Q: How does the starting minibinder sit on its target, shikimate kinase?

Target: MSAPLIVLVGPMGVGKSTVGQLLAERLGTGYRDTDEDIVTAQGRAIAEIFVDEGEAAFRTLEKEAVRTALAEHEGVLALGGGAILDADTRALLAGQRVVYLSMDVEEAVKRTGLNAARPLLAVNPRKQWRELMEARRHLYEDVATAVVATDGRTPEEVTQAALDAVELKEA

Starting binder: SEIERLADLLDKYGKKYPDPPSLFAGFDATFEQVGGKILREVMKKVKNPQVKYNFDAFMEQYPNAQ

This is the structural model for those sequences.
Amino acid sequence: MSAPLIVLVGPMGVGKSTVGQLLAERLGTGYRDTDEDIVTAQGRAIAEIFVDEGEAAFRTLEKEAVRTALAEHEGVLALGGGAILDADTRALLAGQRVVYLSMDVEEAVKRTGLNAARPLLAVNPRKQWRELMEARRHLYEDVATAVVATDGRTPEEVTQAALDAVELKEA
Amino acid sequence: SEIERLADLLDKYGKKYPDPPSLFAGFDATFEQVGGKILREVMKKVKNPQVKYNFDAFMEQYPNAQ
């Protein structure tokens, strides 16, 4: 049965695409991205899908794209940042080499004191963003075979760390 | 331009779904598709204040995002 050599998960901006392509080059295999698969299949930008049909419709498309890619692709596979929100997707990852590319949340803004002066619980986006990111962090950790921190590293260093973490080496 | 088109889409999305969790999902998915550089350019064209305010808070959680 086909299976990816490695699956990358992690939040937006962590470098999944760059590291994924470097991994594919180092391993002599292909790179596939489920968000690109959705765009290609739908012929629409993802933002357009969100406007026209909403997040739930996108998550349905995303779940199907991930299932298909896991069954077909034998190389490096990158998942969208929200793909692990789906429990069936997380179950499909349970046998795979899954690398969570992590990035620390910056805390410097919290030291200004302005947050204490304006505690807007119902409309405080900083608190809501933090809670959403923490919930996702737990999900990334639950599916990961290995966690590779990206902070302070070049894409090449992150790529090498990912290879080491799942014991995949060039011949 | 594609940047102006994406800005219009995010303005429309923010009018339909102004709550921060929905805006997070839209920003996250757009960022994944186009990258941080393009999304920052898109946000310069966004006119909806709710979208701009939430985008700033969103990016504070990823200060090193590309």
């Amino acid at each position: 049965m086909s299976a990816p050599l490695i699956v990358l998960v992690g939040p937006m901006g962590v470098g999944k695409s760059t590291v994924g392509q470097l991994l594919a080059e180092r391993l002599g295999t292909g790179y596939r991205d489920t968000d690109e698969d959705i765009v290609t299949a739908q012929g629409r930008a993802i933002a357009e899908i969100f406007v026209d049909e909403g997040e739930a419709a996108f998550r349905t498309l995303e779940k199907e794209a991930v299932r298909t890619a896991l069954a077909e692709h034998e190389g490096v596979l990158a998942l969208g940042g929200g793909a692990i929100l789906d429990a069936d997707t997380r179950a499909l990852l349970a046998g795979q080499r899954v690398v969570y590319l992590s990035m620390d949340v910056e805390e410097a803004v919290k030291r200004t004191g302005l947050n204490a002066a304006r505690p807007l619980l119902a409309v405080n986006p900083r608190k809501q963003w933090r809670e959403l990111m923490e919930a996702r962090r737990h999900l990334y950790e639950d599916v990961a075979t290995a966690v590779v921190a990206t902070d302070g590293r070049t894409p090449e260093e992150v790529t090498q760390a990912a290879l080491d973490a799942v014991e995949l080496k060039e011949a | 331009s594609e940047i102006e088109r994406l800005a219009d889409l995010l303005d429309k999305y923010g009018k339909k779904y102004p709550d921060p969790p929905s805006l997070f999902a839209g920003f996250d998915a757009t960022f994944e598709q186009v990258g941080g550089k393009i999304l920052r350019e898109v946000m310069k064209k966004v006119k909806n204040p709710q979208v701009k305010y939430n985008f700033d808070a969103f990016m504070e959680q990823y200060p090193n995002a590309q």

A: All structures and effects on binding here come from computational prediction, not measurement. Binder helix 2 runs through the site, touching target M12, K16, F50, W129 and R136. Helix 1 rests against target A47, E48 and V51, while helix 4 covers target P125, R126 and W129.

Q: In helix 2, P21 touches target L132, and F31 touches target M12 and G13. What does P21D/F31V do?

A: It ranks far lower, with no reliable bound structure predicted. Charge beside a leucine and the loss of an aromatic ring could both contribute.

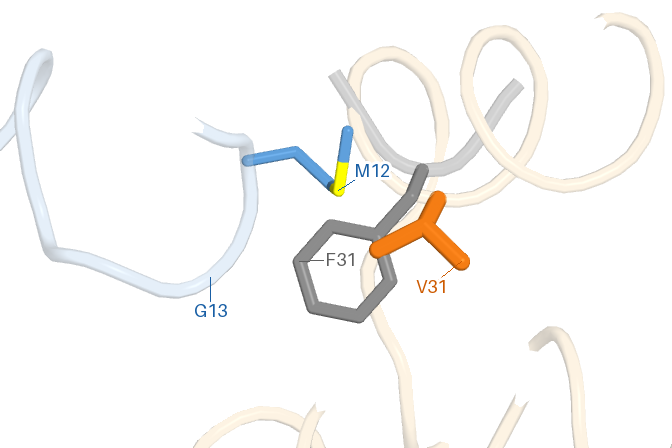
F31V beside target M12 and G13, with the old side chain gray, the new one orange and target residues blue. Here and below, any dashes link polar atoms that lie close in one sampled model; the text follows the consensus of the predictions, so the two can differ.

Q: Binder Q33 lies against target A45 and I46, hydrogen bonding to the latter's backbone. What about Q33L?

A: Affinity is expected to fall sharply. The binder's placement becomes uncertain, plausibly because leucine's side chain cannot supply that hydrogen bond.

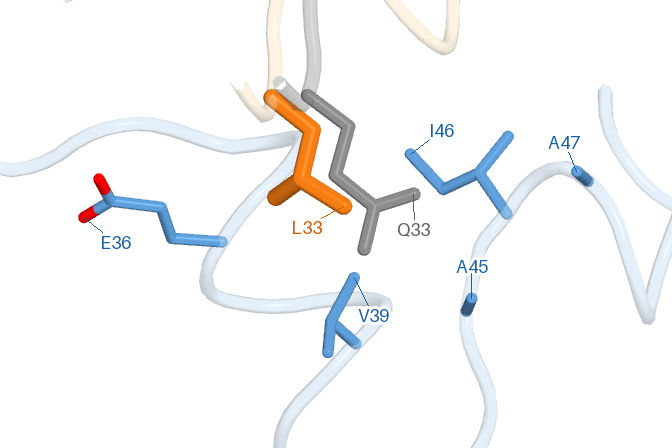
Q33L near target V39, A45 and I46.

Q: And Q61L in helix 4, where glutamine touches target W129?

A: It ranks higher and becomes the baseline. L61 meets target R126 and W129, and its backbone hydrogen bonds to that of target E106. A nonpolar side chain probably suits the tryptophan surface.

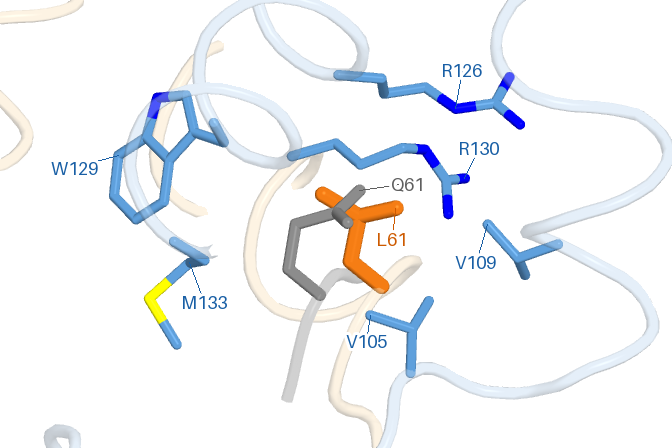
Q61L among target R126, W129 and M133.

Q: Binder R5 forms a salt bridge with target E48, and loop residue P63 touches target E106. How does R5W/P63H fare?

A: It ranks much lower. W5 rests on target A45 and E48, while H63 touches target A108 and hydrogen bonds to R111. Losing the salt bridge or proline's rigidity may outweigh those gains.

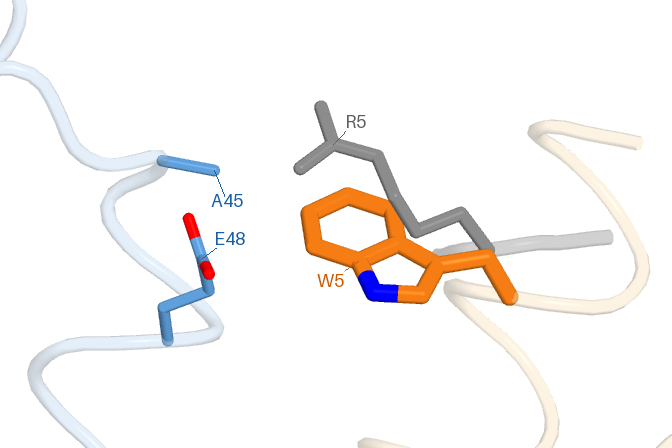
R5W beside target A45 and E48.

Q: L61 sits on target R126 and W129, and Y62 on target M103, D104, V105 and M133. What follows from L61K/Y62W?

A: This step is expected to reduce affinity greatly. W62 still finds nonpolar partners, including target M12 and M133, but K61 lies near positively charged target R130. Repulsion is plausible, though neither substitution is isolated.

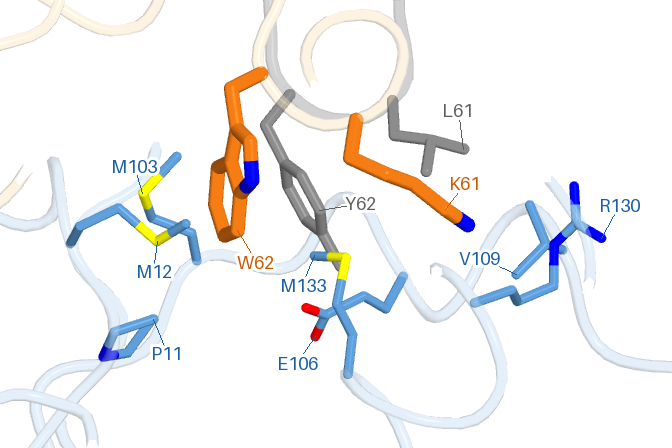
L61K/Y62W among target M12, M103, R130 and M133.

Q: In helix 2, G26 grazes target F50, while D28 touches target M12 and pairs with R136. What about G26D/D28S?

A: It ranks far below the baseline and yields no dependable pose. Removing a salt bridge and placing an acid beside an aromatic ring may each be costly.

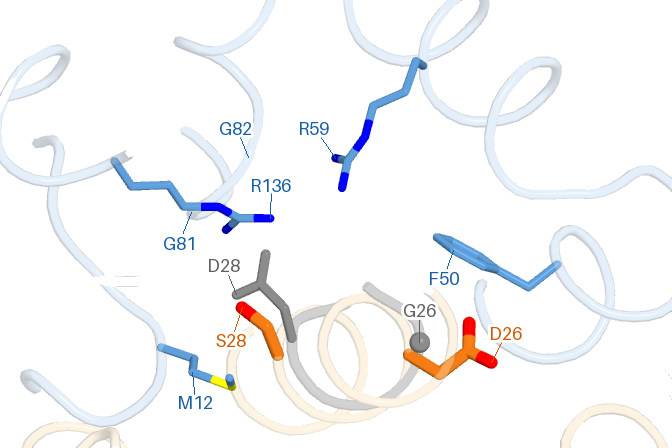
G26D/D28S overlaid on the earlier pose, near target M12, F50 and R136.

Q: What about P21D alone, given that this proline now only brushes target Q128 and L132?

A: A large drop in affinity is expected. D21 scarcely reaches target L132, and binder Q33 loses packing against target V39 and I46. Proline may matter by shaping the start of helix 2.

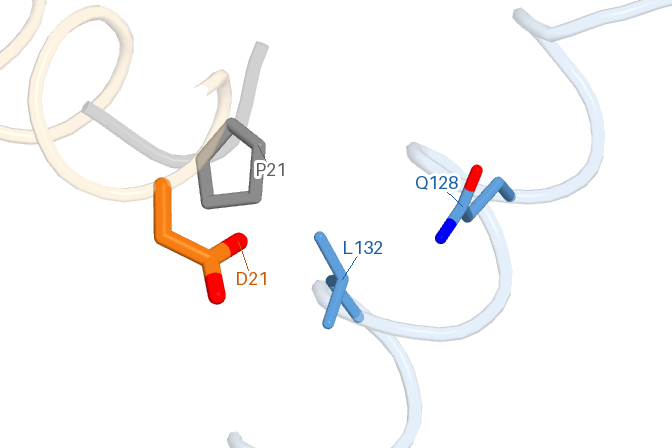
P21D beside target Q128 and L132.

Q: Returning to L61 on target W129 and Y62 on the patch around target M103, how does L61F/Y62L do?

A: It ranks lower. F61 contacts target V105, W129 and M133, but L62 reaches only target M12. The tyrosine's broad coverage may be what is missing.

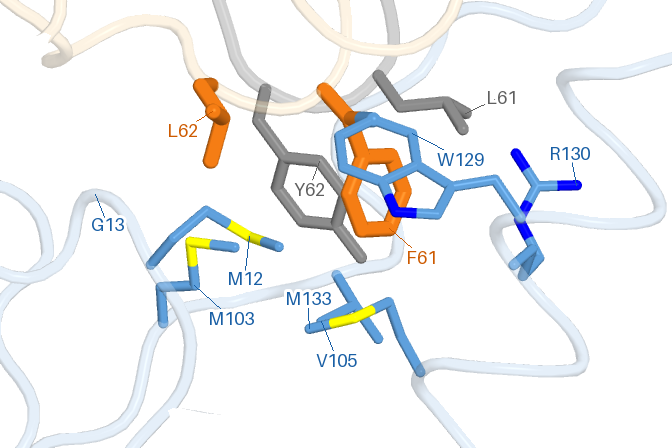
L61F/Y62L among target M12, M103, W129 and M133.

Q: R5 pairs with target E48, and A29 rests on target F50. What does R5L/A29G do?

A: It is expected to reduce affinity substantially, and no convincing complex emerges. Leucine cannot form the salt bridge, and glycine tends to destabilize helices, so either could be responsible.

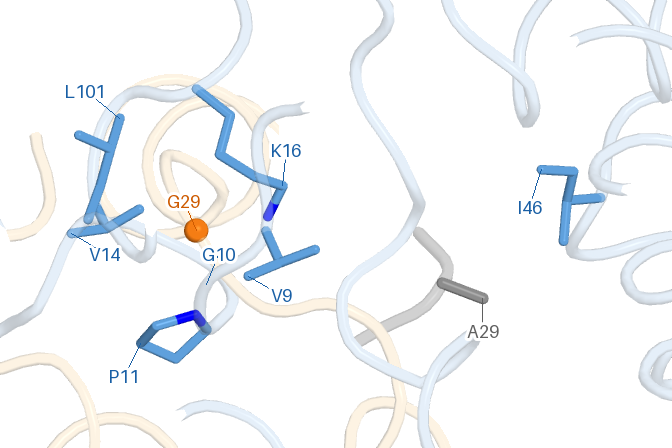
A29G overlaid on the earlier pose, with target P11, K16 and I46.

Q: In helix 4, F58 contacts target M12 and W129. What about F58M?

A: It ranks higher and is carried forward. M58 keeps both partners, while binder L61 gains target M133 and binder N64 gains target M103. Flexible methionine may let its neighbors settle closer.

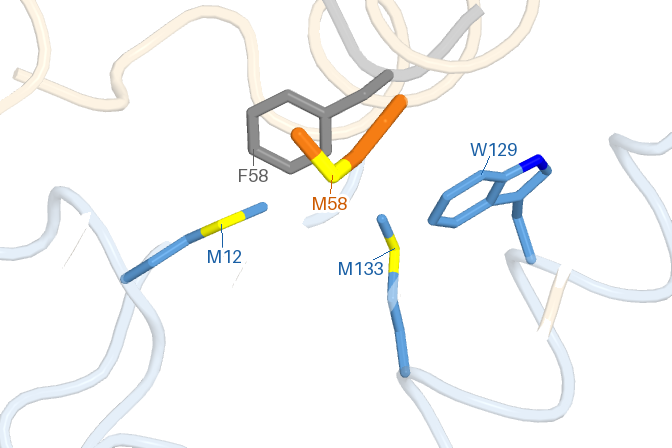
F58M among target M12, W129 and M133.

Q: G26 hardly reaches target F50. E32 pairs with target K16 and bonds to the M12 and G81 backbones, close to acidic target D35. How does G26L/E32D fare?

A: The pair is expected to enhance affinity and joins the baseline. L26 covers target A47 and F50, while D32 keeps the salt bridge and bonds to target G13's backbone. Added nonpolar packing, a better fitting acid or both could explain it.

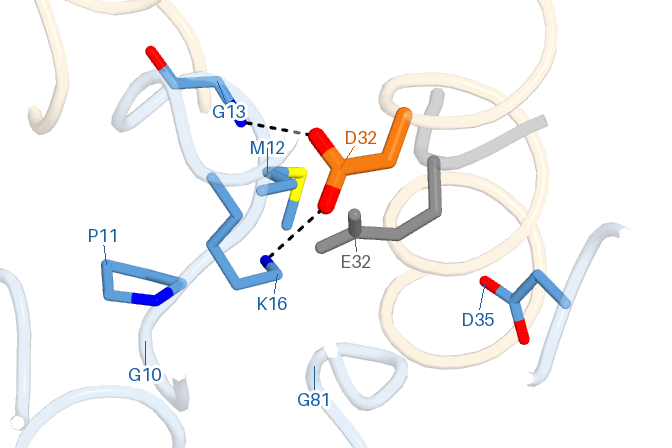
E32D near target G13, K16, D35 and G81.

Q: Binder Y53 now lies against target R118, A122 and P125. And Y53E?

A: The ranking is about the same, so tyrosine stays. E53 forms a salt bridge with target R118, perhaps offsetting the lost packing.

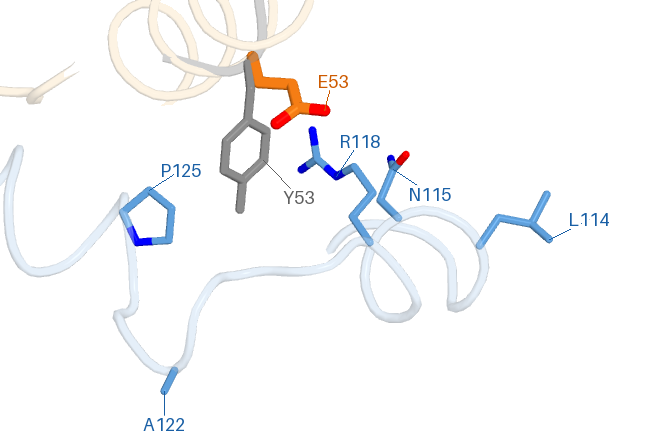
Y53E beside target R118, A122 and P125.

Q: F24 nestles among target M12, W129, L132 and R136. What does F24Y change?

A: Predicted affinity hardly moves, and F24 remains. Y24 keeps those contacts and adds target M133, suggesting that the shared ring does most of the work.

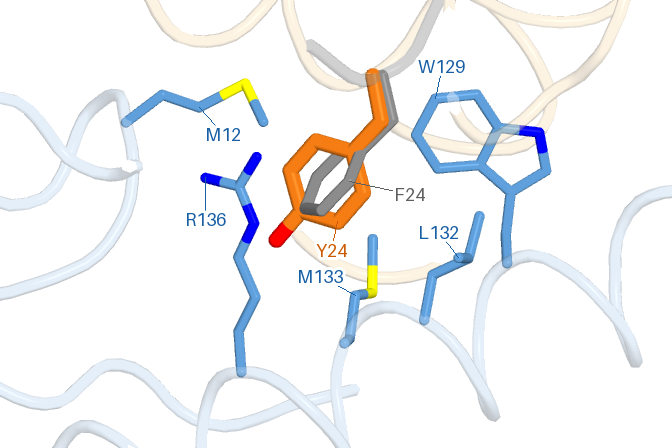
F24Y among target M12, W129, L132, M133 and R136.

Q: E60 in helix 4 pairs with target R126. What about E60D?

A: It ranks roughly level and is not adopted. D60 preserves the salt bridge, so charge seems more relevant than length.

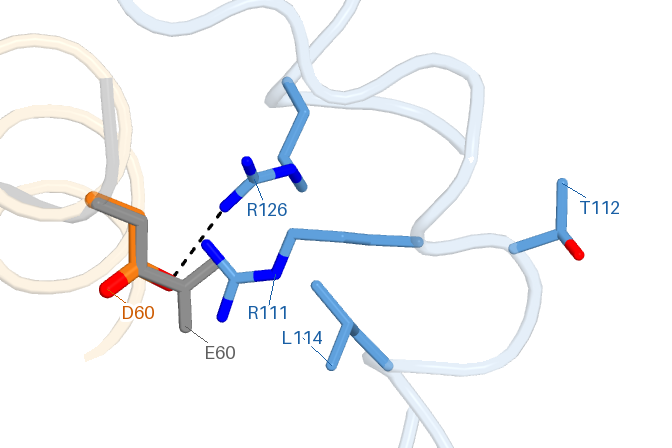
E60D near target R111 and R126.

Q: D32 engages target M12, G13 and K16. How does D32V do?

A: It is expected to reduce affinity. Valine still touches target M12 but loses the salt bridge and backbone hydrogen bond, which likely explains the preference for an acid.

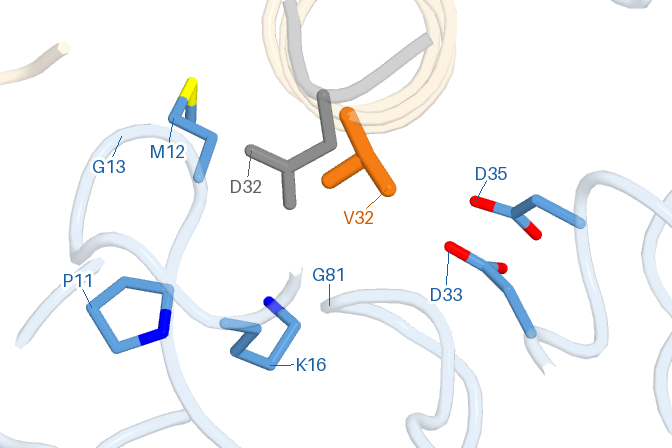
D32V beside target M12, G13 and K16.

Q: D28 pairs with target R136 and bonds to the M12 and G82 backbones, while Y53 touches target R118, A122 and P125. What about D28E/Y53F?

A: This step ranks higher and sets a new baseline. E28 bridges both target R59 and R136, while F53 retains only target P125. Glutamate's longer reach may help, but the two substitutions cannot be separated.

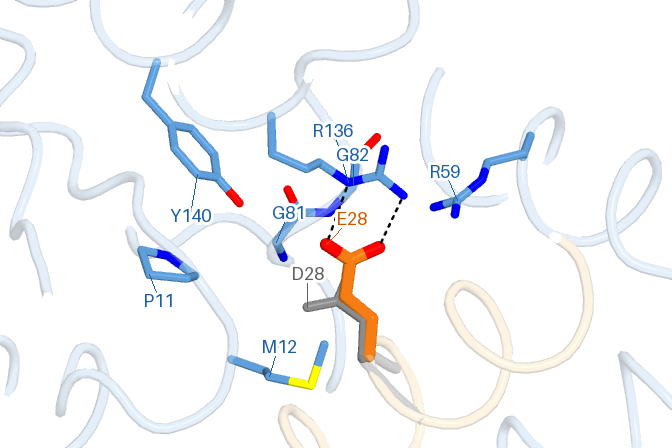
D28E among target R59, G82 and R136.

Q: L9 in helix 1 touches target A47, E48 and V51, and loop residue A65 touches target G13 and M103. What does L9Q/A65S do?

A: It ranks lower. Q9 keeps the same neighbors, whereas S65 only skims target G13. Both substitutions add polarity where nonpolar packing may be preferable.

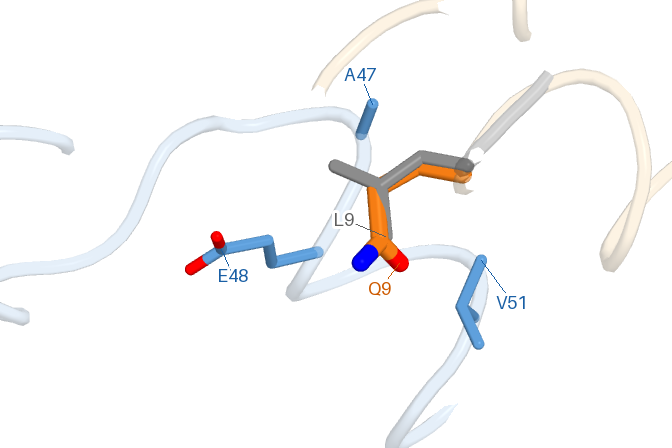
L9Q beside target A47, E48 and V51.

Q: L6 lightly touches target A47, and E28 bridges target R59 and R136. And L6Y/E28D?

A: Expected affinity is essentially unchanged, so the baseline holds. Y6 settles against target A47, while D28 keeps target R136 but loses R59. The effects may cancel, or the second salt bridge may add little.

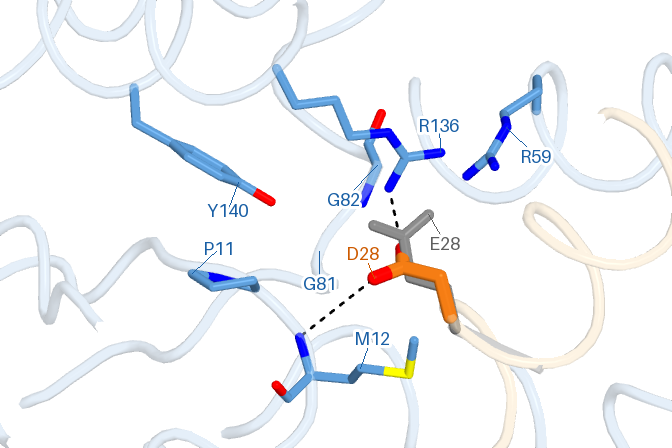
E28D among target R59, G82 and R136.

Q: Which design is best overall?

A: The one carrying G26L/D28E/E32D/Y53F/F58M/Q61L. It ranks far higher than the start, and its interface is predicted with confidence.

Final binder: SEIERLADLLDKYGKKYPDPPSLFALFEATFDQVGGKILREVMKKVKNPQVKFNFDAMMELYPNAQ

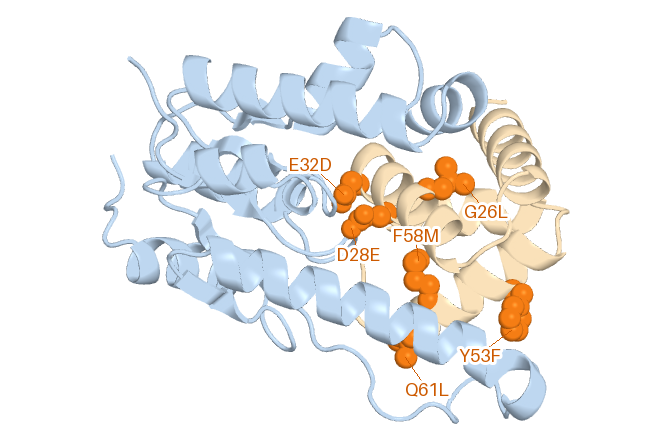
The final complex, with the target pale blue, the binder pale orange and substituted side chains as orange spheres.

Q: What does this target want from a binder?

A: The predictions favor a central helix with acids at binder positions 28 and 32, facing target R136 and K16, and Q33 bonding to target I46's backbone. Around them, they favor nonpolar packing: an aromatic ring at binder 24, with M58 and L61, against target W129; binder L26 and A29 on target F50; and binder Y62 across target M103 and M133. Binder position 60 accepts either acid, and 53 appears tolerant.

They disfavor replacing binder D32 or Q33 with nonpolar residues, or P21 with aspartate. More tentatively, since the evidence comes from paired substitutions, they favor keeping binder R5, L9 and F31, and avoiding positive charge near target R130.